The starting design is a nanobody against a plasmid stabilization protein from the Nitrospinae/Tectomicrobia group. All structures here are computed, and every change in binding is a model's judgment of a predicted interface, not a measurement.

Target: MIPVIFHQDAEAELKEAIAYYERQRAGLGISFQTEVEEAVQLIQQNPRRFPRHHEFGLRGYQTKRFPYTIFYLELDEAAWIVAVAHQRRRPGYWAHRISM

Starting nanobody: EVQLQASGGGLVQAGGSLRLSCAASGRTSNTKIIAWFRQAPGKEREFVTAIYLPDGLTSYTDSVKGRFTISRDNAKNTVYLEMNSLKPEDTAVYYCATFDLTYGIVSLRPDNFDYWGQGTQVTVSS

Predicted structure:
Amino acid sequence: MIPVIFHQDAEAELKEAIAYYERQRAGLGISFQTEVEEAVQLIQQNPRRFPRHHEFGLRGYQTKRFPYTIFYLELDEAAWIVAVAHQRRRPGYWAHRISM
Amino acid sequence: EVQLQASGGGLVQAGGSLRLSCAASGRTSNTKIIAWFRQAPGKEREFVTAIYLPDGLTSYTDSVKGRFTISRDNAKNTVYLEMNSLKPEDTAVYYCATFDLTYGIVSLRPDNFDYWGQGTQVTVSS
Repeated sequence: MIPVIFHQDAEAELKEAIAYYERQRAGLGISFQTEVEEAVQLIQQNPRRFPRHHEFGLRGYQTKRFPYTIFYLELDEAAWIVAVAHQRRRPGYWAHRISM
Repeated sequence: EVQLQASGGGLVQAGGSLRLSCAASGRTSNTKIIAWFRQAPGKEREFVTAIYLPDGLTSYTDSVKGRFTISRDNAKNTVYLEMNSLKPEDTAVYYCATFDLTYGIVSLRPDNFDYWGQGTQVTVSS
């Protein structure tokens, strides 16, 4: 298993989304959180598990029940979660969060 | 145990520049991330920027994007923070920090950092 690091803005996006869904219906935020946690565990086991997003070169997991994509970089011996991105946001709005 | 030494702070006029340094010594084998945090008077410490030392990947908070640049010199075990176009809002004590990255899930919050340098004061006058 490898370490997973959340960009601080990605963590904020995750927390905001959880809170938003919990306000819509009790337990819905927990369902969103659970789906994200399961995806992160799969990334920890195999950081190449999810496909690359062609336009930006990062890998992405699109949530099944929610309109979010989790964008991450596979690094040498780590994975870096760059964004927990609502699909209505401009594609690549998070790109400035990282630089090689 | 790793030890961090931050330096380079000072007084500068708005629009000016400073370069901070964070030198690491001691046991550094698992210290793969160096981050800068800052704390303004009456505020909590906030994330500024970080570098993942093996790959050189960098990350910035939105308010410093385009103005601050973090870099590394792995031969010297030193990380630099170049601060340009400084604003009075950048006035704070700046800290560098790290933790032992082994495995697990971590965010770049102050609570997750185990090793801290002494703060260096940056004051930006209008």

Residues are numbered sequentially along each chain, without an antibody numbering scheme. The binder's CDR3 runs along a target strand, with G104 and V106 pairing backbone to backbone with the target's V4 and F6. CDR2 covers the target's L73, L75 and W80 and reaches its C-terminal tail. Each step makes swaps in the template, the best design so far.

## Step 1: CDR2 leucine

Problem: The binder's L57 rests against the target's L73, L75, W80, I98 and M100. True or false: L57S weakens predicted binding.

Solution: False; it binds about as well in the model, and the template stays. Serine only grazes the patch, but the binder's A50 gains contact with W80 and its Y60 backbone bonds to H7, which may compensate.

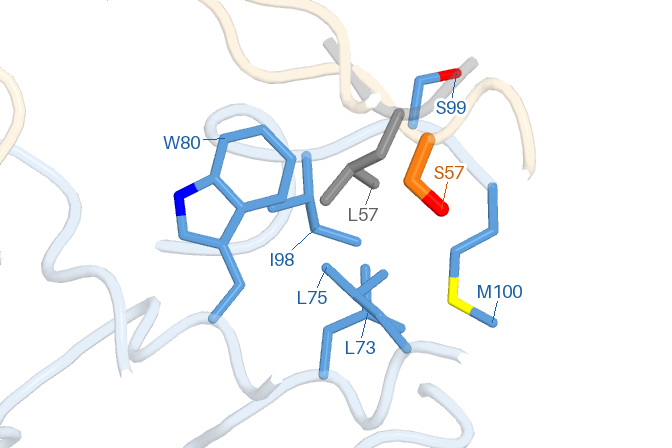
L57S near the target's L73, L75 and W80, with the old side chain gray, the new one orange and target residues blue. These views use one predicted model apiece and draw its polar contacts as dashes; a bond that most other predictions lack is treated as absent in the text.

## Step 2: Beside the tail

Problem: The binder's T58 hydrogen-bonds to the backbone of the target's S99. Is T58Y an improvement?

Solution: No, it is predicted to be on par and is not kept. Tyrosine preserves the backbone pairing and leans on S99 and M100, but the binder's S59 loses its bonds to H7 and R97, perhaps cancelling any gain.

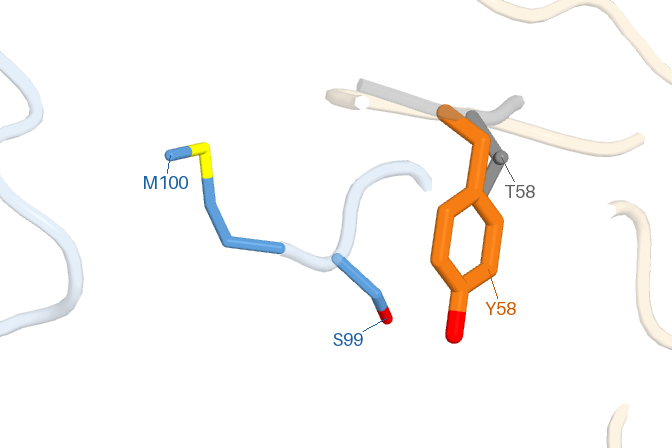
T58Y beside the target's S99 and M100.

## Step 3: CDR1 and CDR3

Problem: The binder's I33 contacts the target's I5, T102 brushes P3, and I105 lies against F6, V40 and Q44. What is the net effect of I33W/T102I/I105L?

Solution: A net loss in predicted binding, so the swaps are dropped. The model cannot place this variant reliably. Tryptophan may be too bulky beside I5, though no swap is isolated.

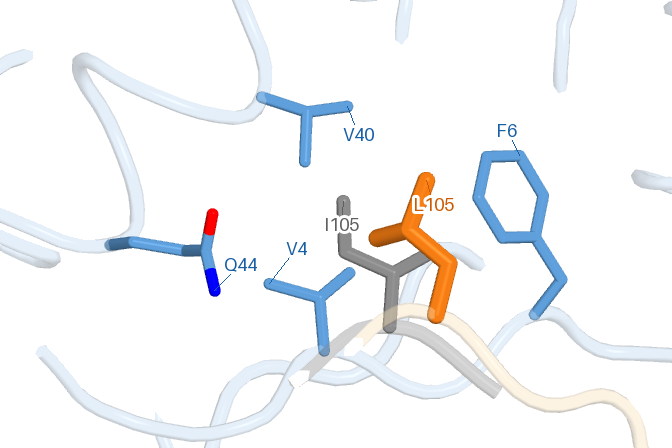
I105L near the target's V4, F6, V40 and Q44.

## Step 4: CDR3 isoleucine

Problem: True or false: I105S, which shortens the binder side chain touching the target's F6, V40 and Q44, weakens predicted binding.

Solution: False; the model rates it about the same, and the template stays. Serine hardly reaches those residues, suggesting that this stretch relies more on its neighbors' backbone pairing.

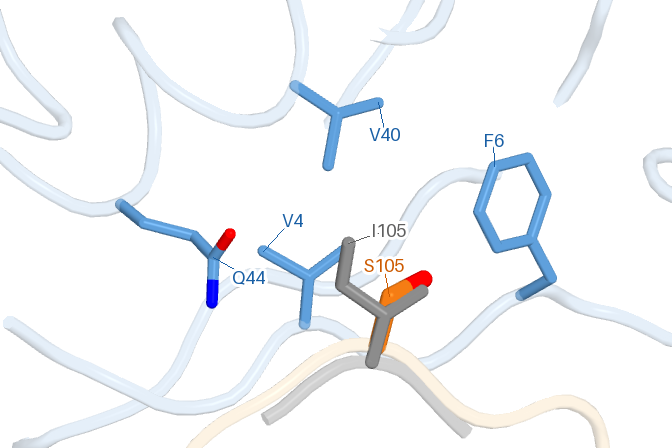
I105S near the target's V4, F6, V40 and Q44.

## Step 5: CDR2 serine

Problem: The binder's S59 hydrogen-bonds to the target's H7 and the backbone of R97. Is S59K an improvement?

Solution: No, it is a predicted setback and is discarded. No dependable bound arrangement emerges. A long, positive side chain probably fits poorly so close to R97.

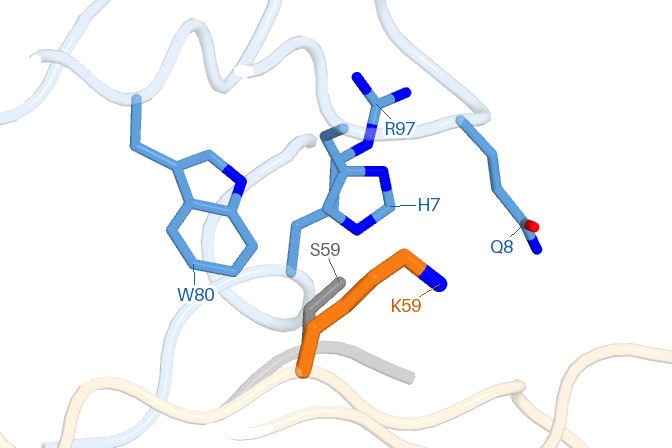
S59K among the target's H7, Q8, W80 and R97.

## Step 6: CDR3 threonine

Problem: The binder's T102 only skims the target's P3. What is the net effect of T102S?

Solution: No net effect is predicted, and T102 stays. Serine skims P3 too, so the missing methyl group probably contributes little.

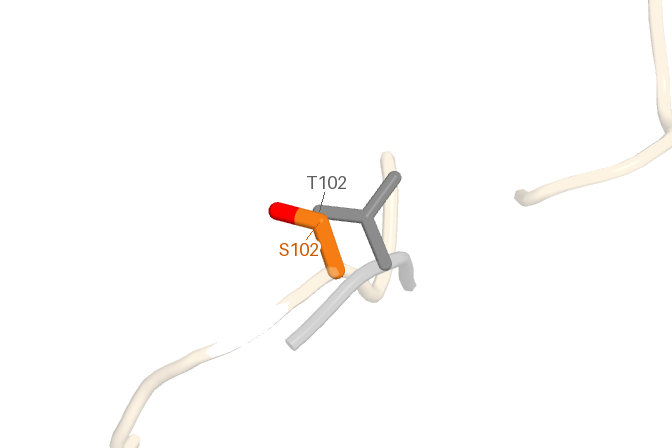
T102S, with no target residue close enough to be drawn.

## Step 7: CDR2 and CDR3

Problem: The binder's Y52 covers the target's L75, A78 and W80 and bonds to the D76 backbone. L101 contacts P3 and I5, and S107 bonds to E11. True or false: Y52Q/L101P/S107D weakens predicted binding.

Solution: True, by a wide margin, and it is dropped. Its placement is uncertain. Losing the ring, constraining the loop with proline and putting an acid beside E11 could each contribute.

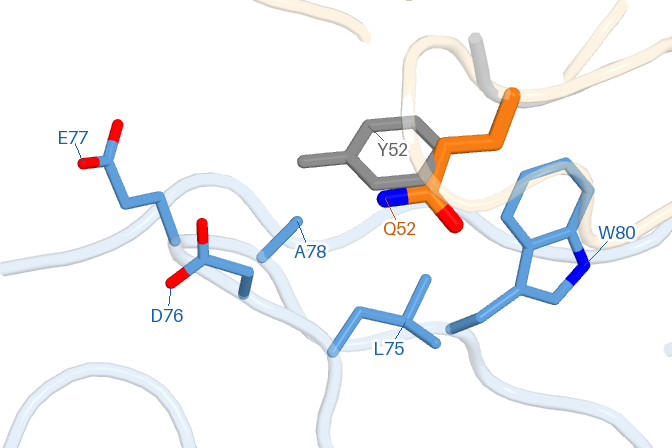
Y52Q, laid onto the earlier design's pose, near the target's L75, D76, A78 and W80.

## Step 8: Along CDR3

Problem: The binder's L101 touches the target's P3 and I5, I105 touches F6, V40 and Q44, and L108 touches I5 and W80. Is L101G/I105T/L108A an improvement?

Solution: No, predicted binding falls sharply, and the template stays. The model settles on no clear docking. Since position 105 tolerates serine, stripping the leucines from around I5 is the likelier cause.

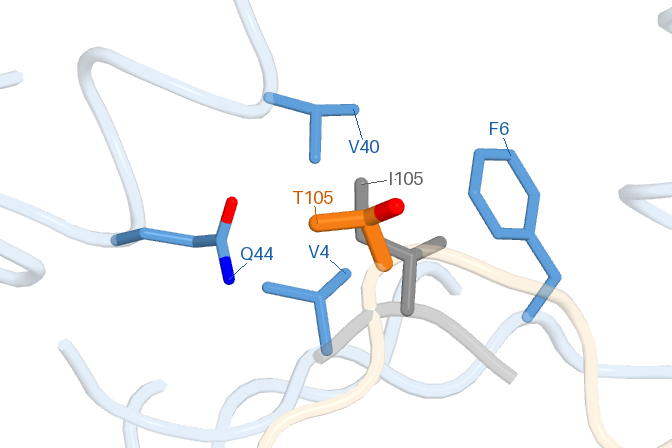
I105T near the target's V4, F6, V40 and Q44.

## Step 9: CDR3 tyrosine

Problem: The binder's Y103 makes only glancing contact with the target's M1 and P3. What is the net effect of Y103N?

Solution: A net gain in predicted binding, and this becomes the template. Asparagine touches the same residues just as lightly, so the contacts do not explain the gain.

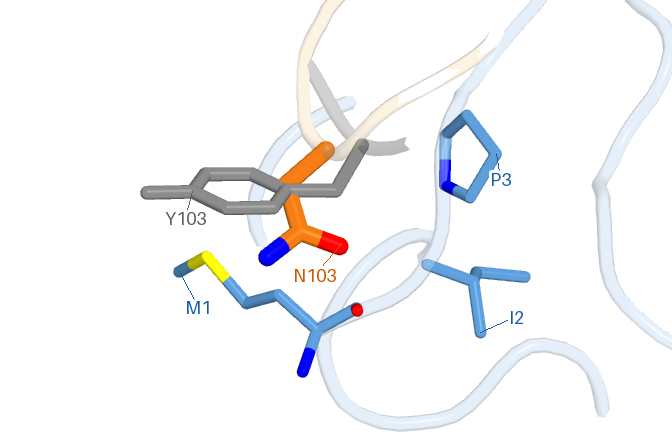
Y103N beside the target's M1, I2 and P3.

## Step 10: Across the CDRs

Problem: The binder's T31 has no lasting target contact, T58 bonds to S99, and I105 meets F6, V40 and Q44. True or false: T31I/T58A/I105T weakens predicted binding.

Solution: False; it is computed to bind about equally and is not adopted. I31 still makes no steady contact, A58 keeps the backbone pairing, and T105 settles against V4 and F6. These positions appear permissive.

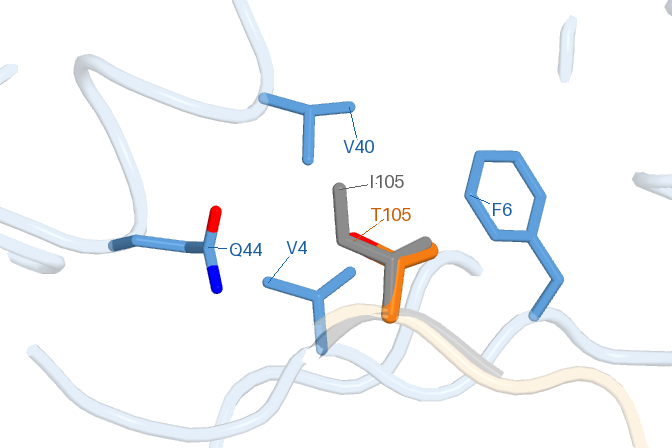
I105T beside the target's V4, F6, V40 and Q44.

## Step 11: CDR2 aspartate

Problem: The binder's D55 touches the target's L75 and D76, bonding to the D76 backbone despite their like charges. Is D55E an improvement?

Solution: No, the prediction is level, and D55 stays. Glutamate reproduces both the contacts and the charge pairing, so its extra length seems immaterial.

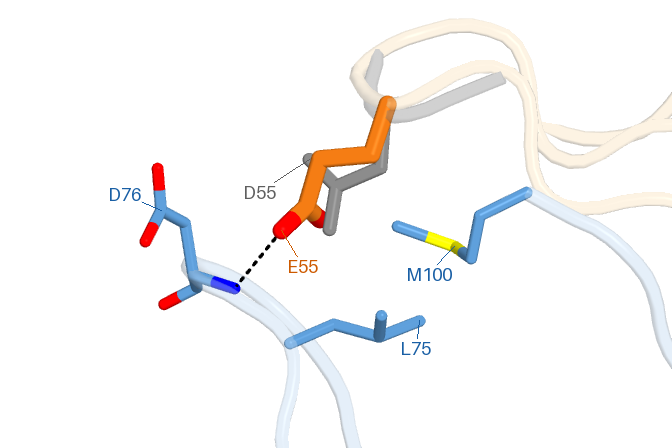
D55E near the target's L75, D76 and M100.

## Step 12: CDR3 serine

Problem: The binder's S107 touches and hydrogen-bonds to the target's E11. What is the net effect of S107Y?

Solution: Predicted binding improves, and Y107 joins the template. The hydrogen bond goes, but the ring lies against both F6 and E11, and this aromatic packing plausibly drives the gain. Elsewhere, the binder's N103 bonds to the M1 backbone, while L101 loses I5 and I105 loses Q44.

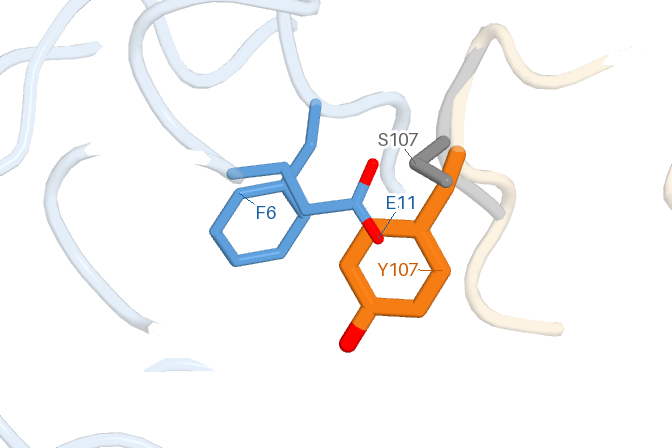
S107Y beside the target's F6 and E11.

## Step 13: Around the paired strand

Problem: The binder's N103 bonds to the target's M1 backbone, I105 contacts F6 and V40, and Y107 contacts F6 and E11. True or false: N103G/I105V/Y107F weakens predicted binding.

Solution: False; it binds better in the model, and all the swaps carry forward. G103 just brushes P3, V105 keeps F6, and F107 keeps F6 and E11. The binder's G104 backbone gains a bond to Q44. Smaller neighbors may let the loop settle closer, but no single swap can be credited.

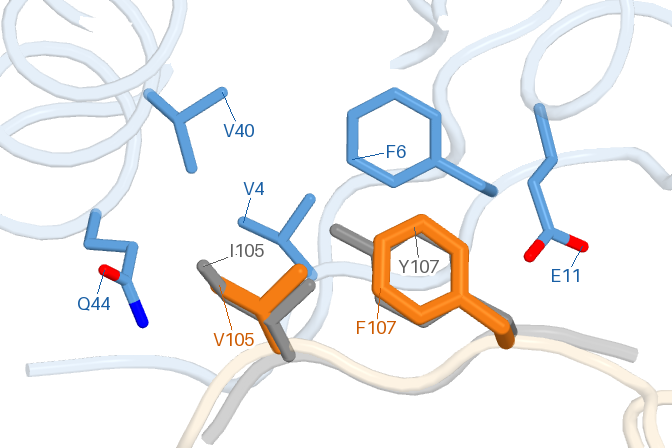
I105V and Y107F near the target's V4, F6, E11, V40 and Q44.

## Step 14: CDR2 threonine

Problem: The binder's T58 bonds to the target's S99 through both backbone and side chain. Is T58A alone an improvement?

Solution: No, predicted binding is comparable, and T58 remains. Only the backbone bond survives. With tyrosine also tolerated, the hydroxyl of T58 looks dispensable.

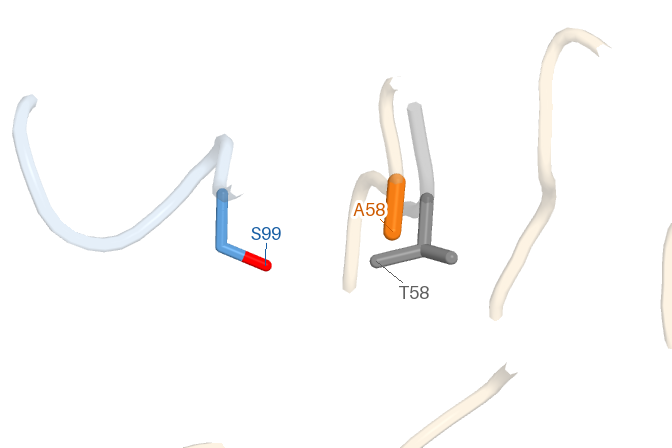
T58A beside the target's S99.

## Step 15: CDR3 arginine

Problem: The binder's R109 lies against the target's E11 and forms a salt bridge with it, close to the positive K15. What is the net effect of R109L?

Solution: A large predicted loss, so R109 stays. Leucine scarcely reaches E11 and cannot pair with its charge. The salt bridge apparently outweighs any repulsion from K15.

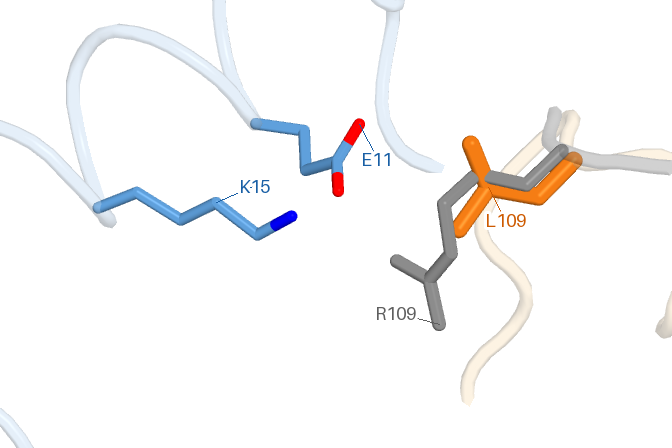
R109L near the target's E11 and K15.

## Step 16: CDR1 isoleucine

Problem: The binder's I33 sits against the target's I5. True or false: I33L weakens predicted binding.

Solution: False; predicted binding strengthens, and L33 enters the template. Leucine reaches W80 as well as I5, probably because its branching suits this hydrophobic patch. The binder's Y52, P54 and S59 gain contacts with I5, D76 and W80 respectively, while its K65 leaves H96.

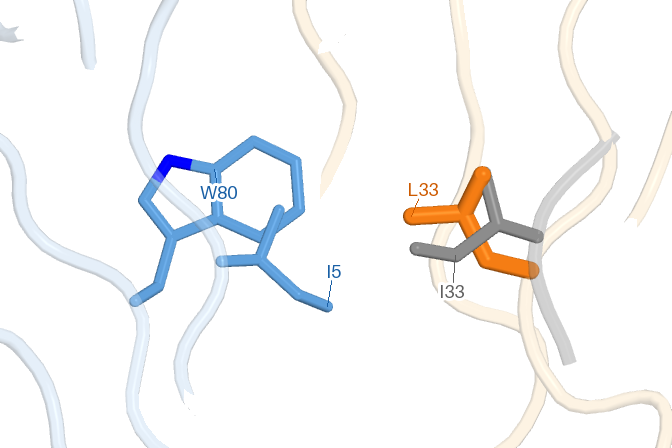
I33L beside the target's I5 and W80.

## Step 17: Two binding loops

Problem: The binder's Y52 contacts the target's I5, L75 and A78, and D55 contacts L75; both bond to the D76 backbone. G104 pairs with V4. Is Y52H/D55M/G104M an improvement?

Solution: No, it is predicted to be much worse and is set aside. H52 retains only L75, M55 touches L75, D76 and M100, and M104 still pairs with V4. Losing the D76 bonds and tyrosine's broad packing may explain the drop, though the swaps are not separated.

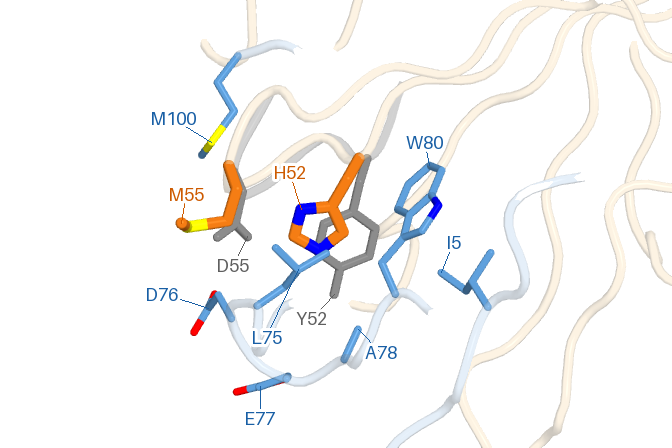
Y52H and D55M near the target's I5, L75, D76, A78 and M100.

## Step 18: Facing E11

Problem: The binder's R109 forms a salt bridge with the target's E11, near K15. What is the net effect of R109K?

Solution: Essentially none in the prediction, and R109 is retained. Lysine keeps the packing and the salt bridge. Set beside the leucine result, this suggests that positive charge is what counts.

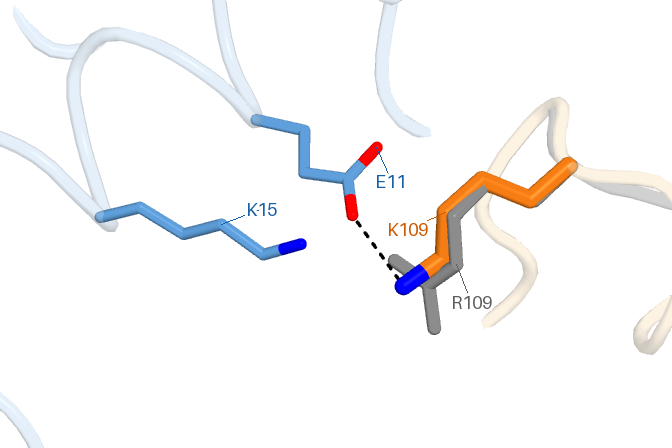
R109K near the target's E11 and K15.

## What this target wants

The best design carries I33L/Y103G/I105V/S107F. It is predicted to bind far better than the start, with a confidently modelled interface.

Final nanobody: EVQLQASGGGLVQAGGSLRLSCAASGRTSNTKLIAWFRQAPGKEREFVTAIYLPDGLTSYTDSVKGRFTISRDNAKNTVYLEMNSLKPEDTAVYYCATFDLTGGVVFLRPDNFDYWGQGTQVTVSS

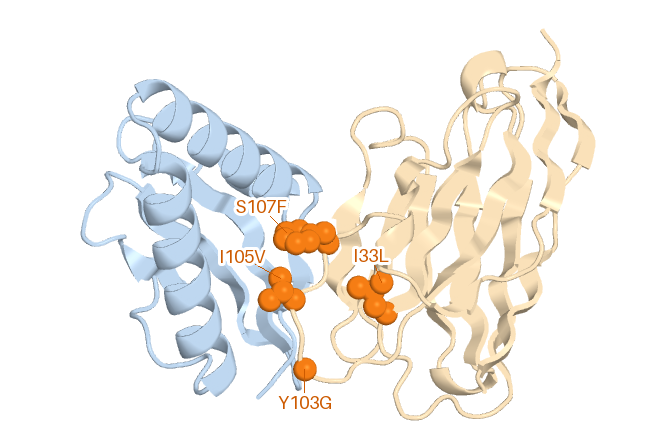
The whole final complex, with the target pale blue, the binder pale orange and side chains that differ from the start as orange spheres.

The predictions favor a CDR3 that pairs through binder positions 104 and 106 with the target's V4 and F6, followed by an aromatic ring at 107 against F6 and E11 and a positive residue at 109 for E11. The target's hydrophobic I5 and W80 suit leucine at binder position 33. The binder's Y52, L101 and L108 also look worth keeping, though each is changed only in combination.

Binder position 103 does better in the model with smaller residues than tyrosine, while 57, 58 and 105 accept several side chains. The predictions argue against lysine at 59 and against removing the charge at 109. Less certainly, they advise avoiding tryptophan at 33, an acid at 107, and swaps that give up CDR2's bonds to the target's D76 backbone.